# Design review: a minibinder against FabZ

The target was the bacterial 3-hydroxyacyl-ACP dehydratase FabZ.

Target sequence: MSDALLNREGIEALIPHREPFIFVDRIVELEYGQRAVGIMDDVGAHHEHVLSGHFPGFPVLPGAIIVEAVAEVGGVAALGMPENSGKIAMLTGLDKWRFRHPARPGDELRLEAEVIRYRRGFGRAAGRASIDGKLCASGEISFAIVDRPEGL

Starting binder sequence: RTAYEKFKEKVEKEGFKAYLKDGYLYLEGKGFRMSFEIEDDDEENLDELFLRQAFFYFKFFYKLYVN

A model of the two together, with the target as the first chain:
Amino acid sequence: MSDALLNREGIEALIPHREPFIFVDRIVELEYGQRAVGIMDDVGAHHEHVLSGHFPGFPVLPGAIIVEAVAEVGGVAALGMPENSGKIAMLTGLDKWRFRHPARPGDELRLEAEVIRYRRGFGRAAGRASIDGKLCASGEISFAIVDRPEGL
Amino acid sequence: RTAYEKFKEKVEKEGFKAYLKDGYLYLEGKGFRMSFEIEDDDEENLDELFLRQAFFYFKFFYKLYVN
Repeated sequence: MSDALLNREGIEALIPHREPFIFVDRIVELEYGQRAVGIMDDVGAHHEHVLSGHFPGFPVLPGAIIVEAVAEVGGVAALGMPENSGKIAMLTGLDKWRFRHPARPGDELRLEAEVIRYRRGFGRAAGRASIDGKLCASGEISFAIVDRPEGL
Repeated sequence: RTAYEKFKEKVEKEGFKAYLKDGYLYLEGKGFRMSFEIEDDDEENLDELFLRQAFFYFKFFYKLYVN
């Protein structure tokens, strides 16, 4: 916890996501425009209402939330560049996703995003999520950096 | 009819596109595409649970970022 480069407040300064739809607790590695690593400290600590229904008696973090968490980390990496200040990242595609090891309450989920390509406001990043070195999800994220909508 | 063929019909009835290509399942709507790695290459062996989850994930993101 105390070794974070960005805490939740710092993340919220870069991306528009807020409770209940912000899943990254802290950023622990960050290279502006190139890569970031984030942490979800306790799978289930912030999502009890989702996990009680997915699945009753056997809570598992839905893969879609893992993908969104990785995308939030990618947004931090991409929006940390000075030329992207005040902008947002919009997903335009999610490619080659695979899901392996389940993420369960109490797990610490490591979320990695590495920008593969960025040109003229469009980019692609490689994303992955893991628990203790075991792959939970991996795939690619396509995104567009656009002006922040008014009122956001 | 295979689970995939029933699935594809359902996806298309909801106004989206589903297809298999190079070991991936693709789901597409206006302005957004999502693809999923297939562990089995044979469409007749695609698991109904996998297909249902894939469509749920695709719709989840489609609603967030397109609509």

All structures and binding outcomes here were predicted by computation, and none was measured.

## Trial 1

Changing binder phenylalanine 36 to leucine, leucine 49 to glutamate and glutamine 53 to glutamate tightened the predicted grip on the target, and this variant became the incumbent. On the binder's third strand, Phe36 had rested against target Phe99, whereas Leu36 only grazed Trp97 and Phe99. The new glutamates, on the second helix, made slight contact around target His54 and Phe55. Binder Arg33 gained a backbone hydrogen bond to target Thr92, while binder Glu39 and Leu64 lost their contacts with target Arg100 and Phe21, respectively. Longer strand pairing may have outweighed those losses.

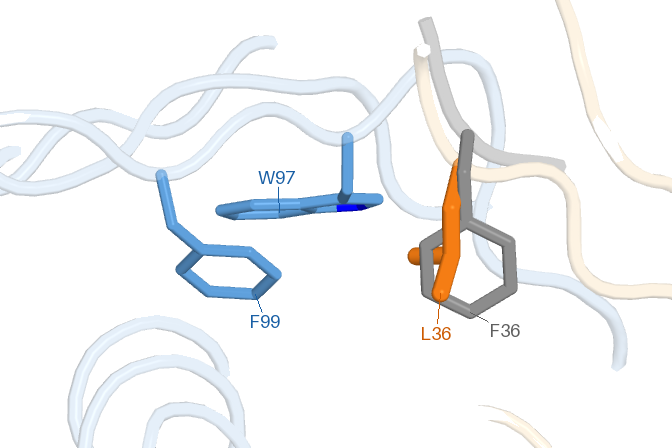
Phenylalanine 36 to leucine beside target Trp97 and Phe99, with the old side chain gray, the new one orange and target residues blue. Throughout, dashed lines are the polar contacts of just the one model drawn; the text counts only contacts that most of the models share.

## Trial 2

With methionine 34 to phenylalanine and glutamate 37 to proline, the complex was predicted to bind far less tightly than the incumbent. Binder Met34 had lain against target Leu94, and binder Glu37 had paired with the backbone of target Trp97 and formed a salt bridge with Arg100. The variant could not be placed reliably. Proline lacks an amide hydrogen and fits strands poorly, so it may have broken the pairing.

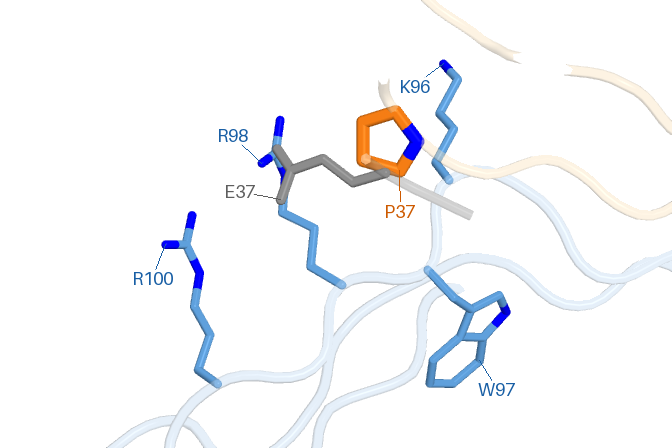
Glutamate 37 to proline, near target Trp97, Arg98 and Arg100.

## Trial 3

Our calculations indicated that serine 35 to alanine with phenylalanine 60 to tryptophan strongly disfavored complex formation. Binder Ser35 had paired with the backbone of target Leu94, Lys96 and Trp97, its hydroxyl also bonding to the Lys96 backbone. Binder Phe60 had met target Phe21 and Ala64. No dependable binding arrangement emerged, perhaps because alanine lacked the hydroxyl or tryptophan was too bulky.

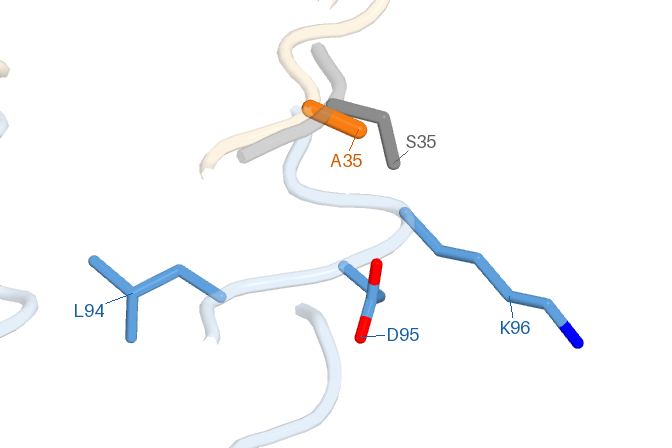
Serine 35 to alanine, near target Leu94, Asp95 and Lys96.

## Trial 4

Changing tyrosine 24 to aspartate, arginine 33 to phenylalanine and phenylalanine 61 to tryptophan greatly loosened the modelled grip. Binder Tyr24 had leaned on target Lys96, and binder Arg33 had paired with target Thr92 and Leu94. Binder Phe61 had nestled among target Ala64, Val67, Glu68, Leu91 and Leu94. Tryptophan may have overfilled that mostly nonpolar site, but the variant's placement was too uncertain to tell.

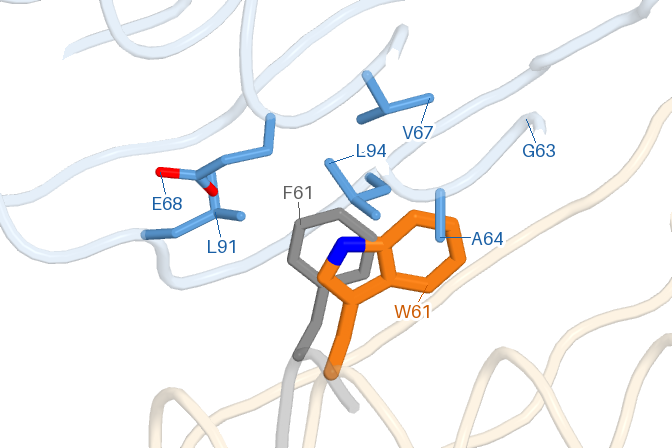
Phenylalanine 61 to tryptophan, among target Ala64, Val67, Glu68, Leu91 and Leu94.

## Trial 5

The complex carrying phenylalanine 32 to serine, glutamate 53 to histidine and tyrosine 65 to methionine was computed to bind much less tightly than the incumbent. Binder Phe32 had covered the target strand from Leu91 to Leu94. Binder Tyr65 had hydrogen-bonded to target Glu68 and lain against Met90 and Leu91. No trustworthy complex resulted, and losing both rings plausibly mattered more than altering the light contact at binder position 53.

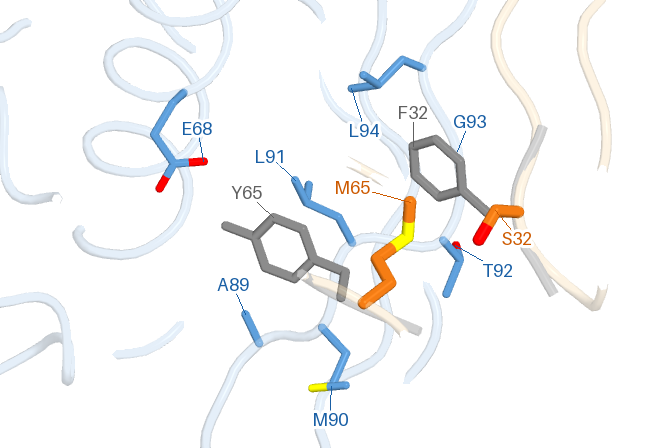
Tyrosine 65 to methionine and phenylalanine 32 to serine, near target Glu68, Met90, Leu91 and Leu94.

## Trial 6

In our calculations, methionine 34 to glutamine, leucine 36 to phenylalanine and lysine 59 to leucine heavily disfavored complex formation. The variant's position on the target was unresolved. Binder Lys59 had made no lasting contact, and Phe36 had been accommodated in the starting design. Suspicion therefore fell on binder Gln34, a polar amide where methionine had met the nonpolar target Leu94.

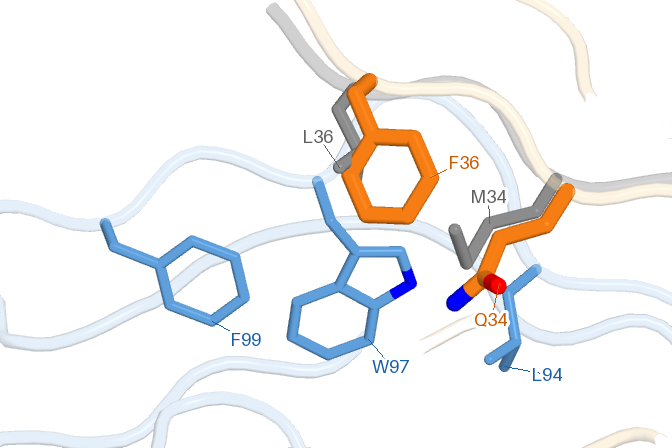
Methionine 34 to glutamine and leucine 36 to phenylalanine, near target Leu94, Trp97 and Phe99.

## Trial 7

With serine 35 to isoleucine, glutamate 53 to methionine and tyrosine 65 to phenylalanine, the predicted grip loosened sharply. The binder lost the hydroxyls that had bonded to the target's Lys96 backbone and to its Glu68, and no reliable fit was found. Either loss could have contributed, as could the branched bulk of isoleucine.

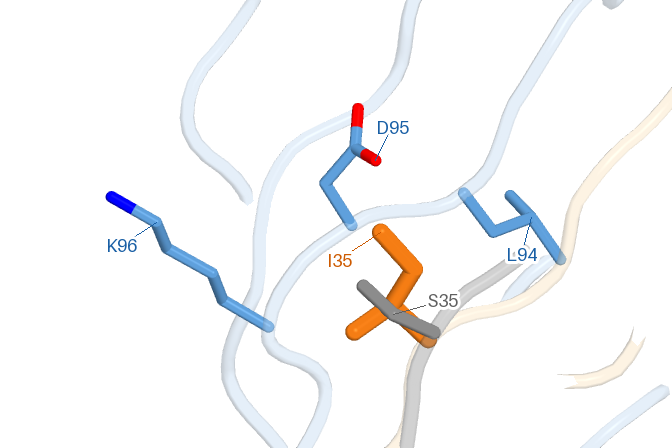
Serine 35 to isoleucine, near target Leu94, Asp95 and Lys96.

## Trial 8

Serine 35 to glutamate, leucine 36 to valine and glutamate 53 to tryptophan gave a complex expected to bind far less tightly than the incumbent. Its contacts could not be assigned with confidence. Binder Leu36 and Glu53 had only skimmed the target, whereas Ser35 had been closely engaged. Exchanging its small hydrogen-bond donor for a carboxylate near target Asp95 was one plausible cause.

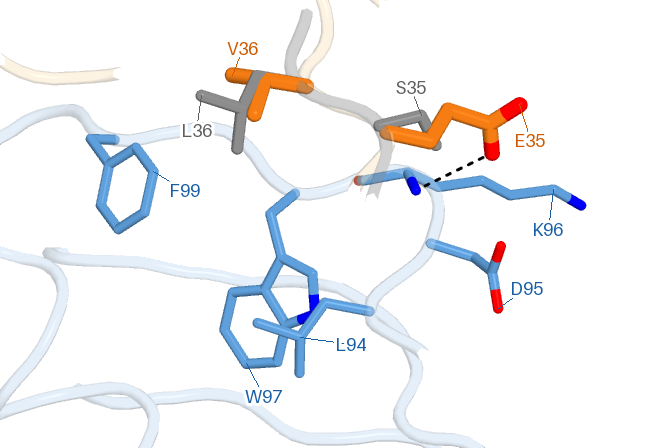
Serine 35 to glutamate and leucine 36 to valine, near target Asp95, Lys96, Trp97 and Phe99.

## Trial 9

Our calculations indicated that leucine 36 to phenylalanine, glutamate 53 to glutamine and valine 66 to phenylalanine strongly disfavored complex formation. The first two replacements restored starting residues, and binder Val66 had had no stable target contact. The variant found no convincing placement, which the sparse earlier contacts did not explain.

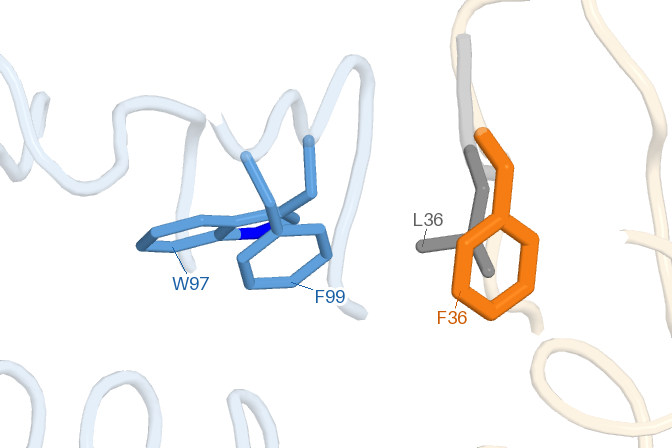
Leucine 36 to phenylalanine, near target Trp97 and Phe99.

## Trial 10

Changing phenylalanine 32 to methionine, glutamate 37 to tyrosine and glutamate 49 to isoleucine neither tightened nor loosened the predicted grip appreciably, so the incumbent stayed. Binder Met32 reached only target Thr92, and binder Ile49 lost the faint contact with target Phe55. Binder Tyr37 gave up the salt bridge to target Arg100 but still paired with Trp97 and lay against Arg98. This suggested that the backbone at binder position 37 mattered more than its charge.

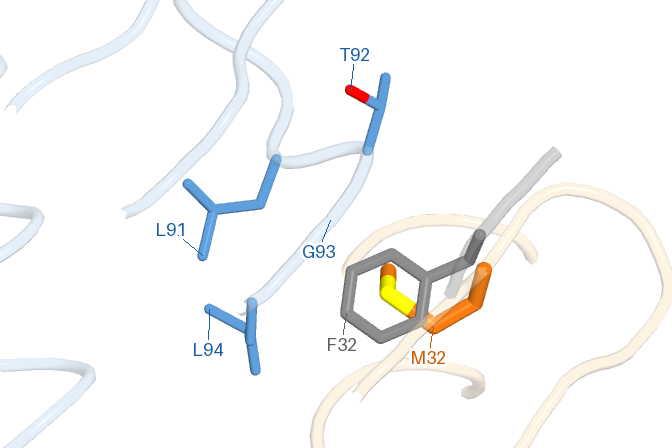
Phenylalanine 32 to methionine, beside target Leu91 through Leu94.

## Trial 11

With tyrosine 24 to glutamine, glutamate 37 to glutamine and glutamate 53 to proline, the modelled complex bound far less tightly than the incumbent. The replacements removed the ring beside target Lys96 and the charge facing target Arg100, and the binding geometry became uncertain. That salt bridge had seemed dispensable in trial 10, so proline distorting the binder's second helix was a likelier cause.

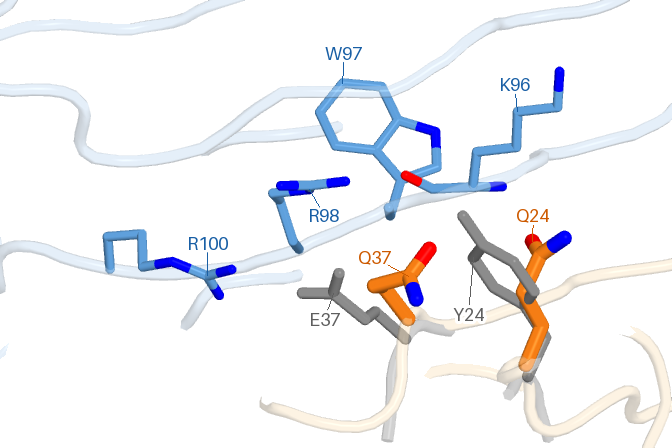
Glutamate 37 to glutamine and tyrosine 24 to glutamine, near target Lys96, Arg98 and Arg100.

## Trial 12

By our calculations, isoleucine 38 to alanine, glutamate 43 to proline and tyrosine 57 to isoleucine favored complex formation, and all were carried forward. Binder Ile57 kept the tyrosine's contacts with target Ala64 and Phe99 but lost its packing and hydrogen bond at Gly63. Binder Leu36 now settled against target Trp97. A compact nonpolar residue may have allowed a closer fit, although the two loop replacements, which made no lasting target contact, could have helped indirectly.

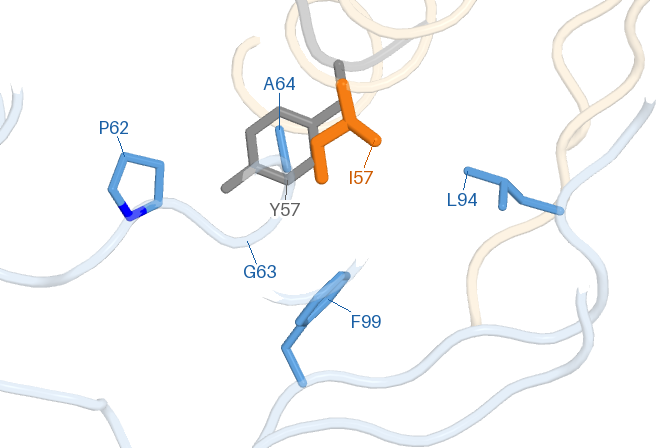
Tyrosine 57 to isoleucine, near target Gly63, Ala64 and Phe99.

## Trial 13

Tyrosine 24 to glycine, glutamate 49 to leucine and phenylalanine 61 to valine greatly loosened the computed grip. Binder Gly24 no longer reached target Lys96, and binder Val61 retained only target Leu94 from the ring's broad site. Binder Phe32 lost target Leu91 and Leu94, and binder Arg33 lost its bond to target Thr92. New contacts, including binder Leu49 against target Phe55, did not compensate. Valine probably left the site underfilled.

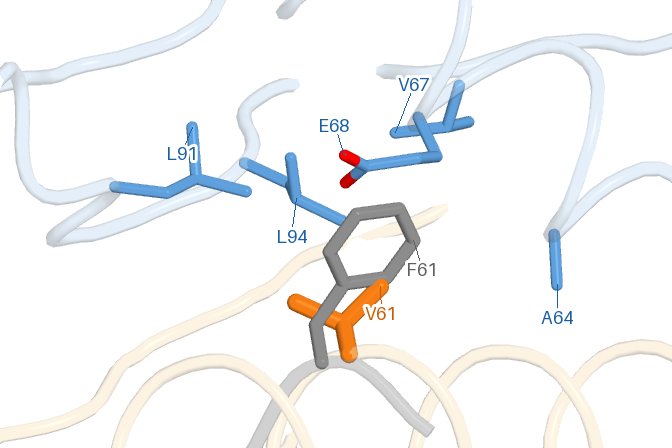
Phenylalanine 61 to valine, among target Ala64, Val67, Glu68, Leu91 and Leu94.

## Trial 14

The complex with glycine 31 to histidine, serine 35 to tyrosine and isoleucine 57 to tryptophan was predicted to bind much less tightly than the incumbent. Each replacement added bulk at the interface, beside target Thr92, along the target's Lys96 backbone, and against its Ala64 and Phe99, respectively. No credible arrangement remained, possibly through crowding or loss of the serine's hydrogen bond.

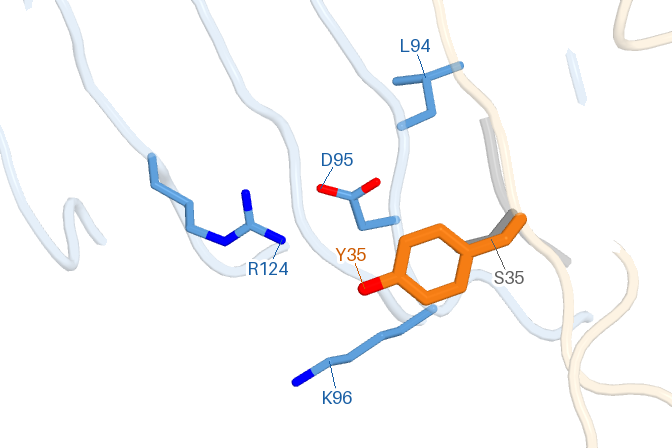
Serine 35 to tyrosine, near target Leu94, Asp95, Lys96 and Arg124.

## Trial 15

Our calculations indicated that phenylalanine 32 to tyrosine, glutamate 53 to glutamine and valine 66 to phenylalanine disfavored complex formation. Binder Tyr32 kept target Leu91 and Gly93 but lost Thr92 and Leu94. Binder Phe66 picked up target Thr92, and binder Gln53 remained peripheral. Despite a new salt bridge from binder Glu37 to target Arg98, the backbone bond to target Thr92 and the packing of binder Leu36 against target Trp97 disappeared, suggesting a less well seated strand.

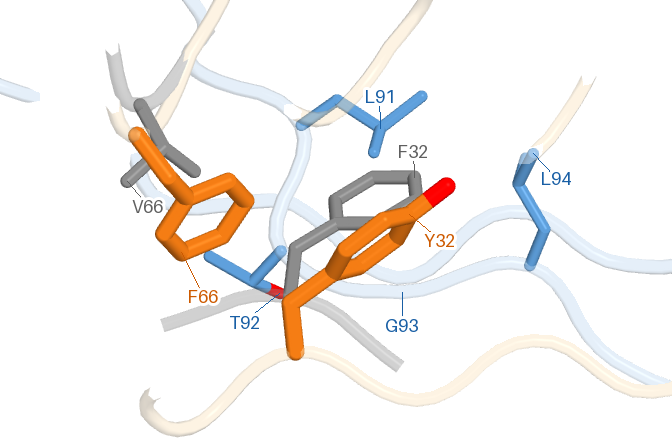
Phenylalanine 32 to tyrosine and valine 66 to phenylalanine, beside target Leu91 through Leu94.

## Trial 16

With arginine 33 to serine, glutamate 37 to tryptophan and tyrosine 65 to isoleucine, the predicted grip loosened severely. Binder Ser33 paired with target Leu94 but no longer Thr92, and binder Trp37 kept its backbone pairing without the salt bridge. Binder Ile65 held target Leu91 but lost Met90 and the hydrogen bond to Glu68. Shorter strand pairing and the missing phenol were both plausible costs.

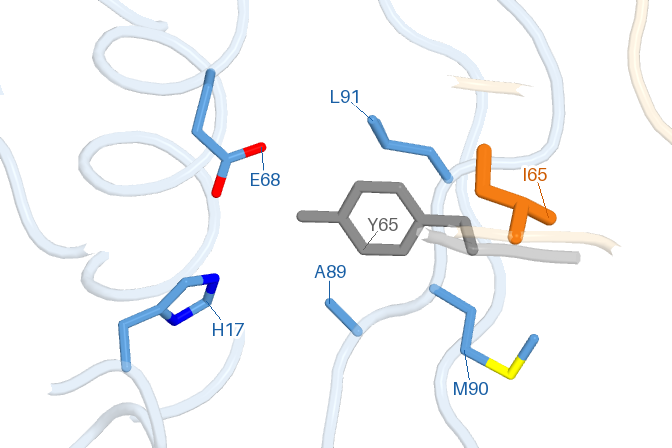
Tyrosine 65 to isoleucine, near target His17, Glu68, Met90 and Leu91.

## Trial 17

Leucine 27 to isoleucine with aspartate 40 to threonine gave a complex predicted to bind more tightly than the incumbent, which it replaced. Neither binder position, on the second strand and in a loop respectively, had a persistent target contact before or after, so contacts did not explain the gain. Isoleucine's preference for strands may have steadied the binder's fold.

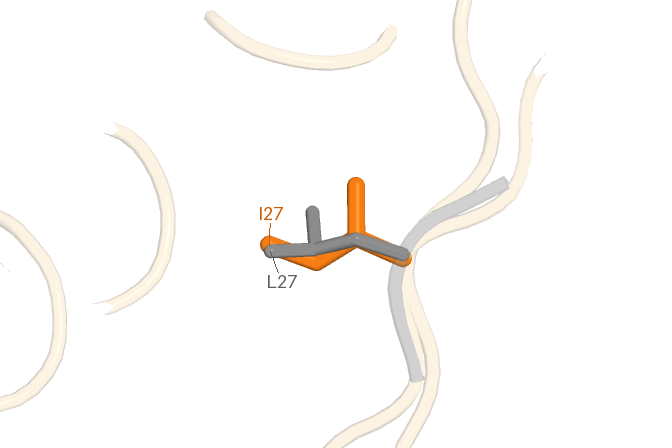
Leucine 27 to isoleucine, with no target residue close enough to draw.

## Trial 18

Our calculations indicated that phenylalanine 61 to leucine with valine 66 to tyrosine was about neutral toward complex formation, and the incumbent was retained. Binder Leu61 lost target Ala64 but kept Val67, Glu68, Leu91 and Leu94. Binder Tyr66 newly met target Met90 and hydrogen-bonded to the Leu91 backbone, while binder Leu64 gained target Phe21 and Glu68. Leucine apparently filled the site better than valine had, though the added contacts may have masked a cost.

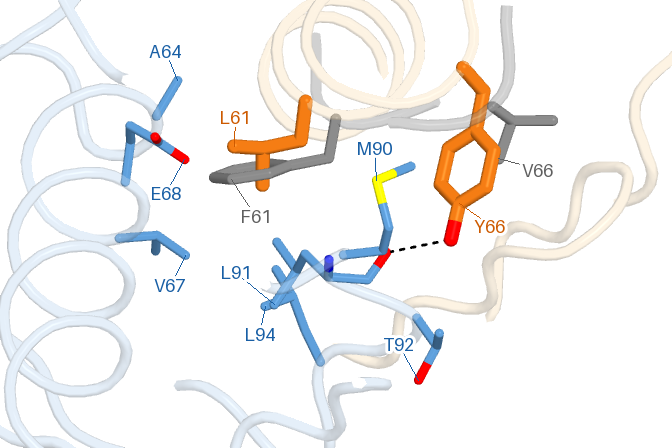
Phenylalanine 61 to leucine and valine 66 to tyrosine, near target Val67, Glu68, Met90, Leu91 and Leu94.

## The resulting design and what the predictions favored

The best design came from trial 17 and combined the replacements of trials 1, 12 and 17. It was predicted to bind far better than the start, with a confidently modelled interface.

Final binder sequence: RTAYEKFKEKVEKEGFKAYLKDGYLYIEGKGFRMSLEAETDDPENLDEEFLREAFFIFKFFYKLYVN

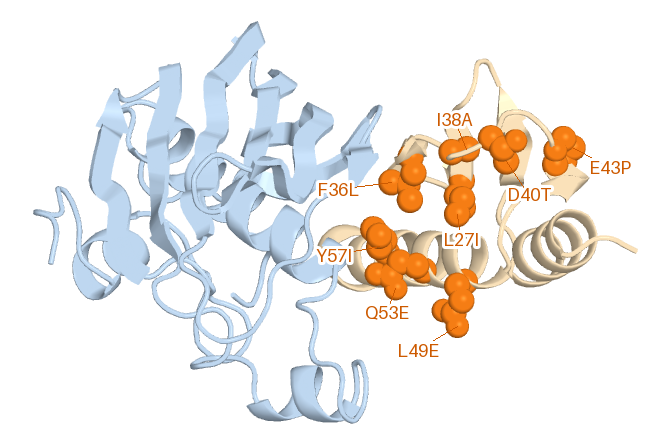
The whole final complex, with the target pale blue, the binder pale orange and side chains that differ from the start as orange spheres.

The predictions favored a binder strand, positions 33 to 37, paired with the target backbone from Thr92 to Trp97. Its preferred side chains were a small hydroxyl at Ser35 and nonpolar groups at Met34 and Leu36, with Phe32 and Tyr24 alongside covering the target strand and target Lys96. Binder Glu37 reached target Arg100, but its charge appeared negotiable.

On the binder's second helix, the predictions favored nonpolar side chains: Ile57 against target Ala64 and Phe99, binder Phe60 against target Phe21, and phenylalanine or perhaps leucine at binder position 61, between target Val67, Leu91 and Leu94. Binder Tyr65 supplied a ring for target Met90 and Leu91 and, in the final model, a hydroxyl for target His17 and Glu68.

Because replacements always came in groups, these preferences remained inferences. The predictions argued against proline in the pairing strand or second helix, any tested departure from binder Met34, Ser35 or Tyr65, and a residue as small as valine or as large as tryptophan at binder position 61.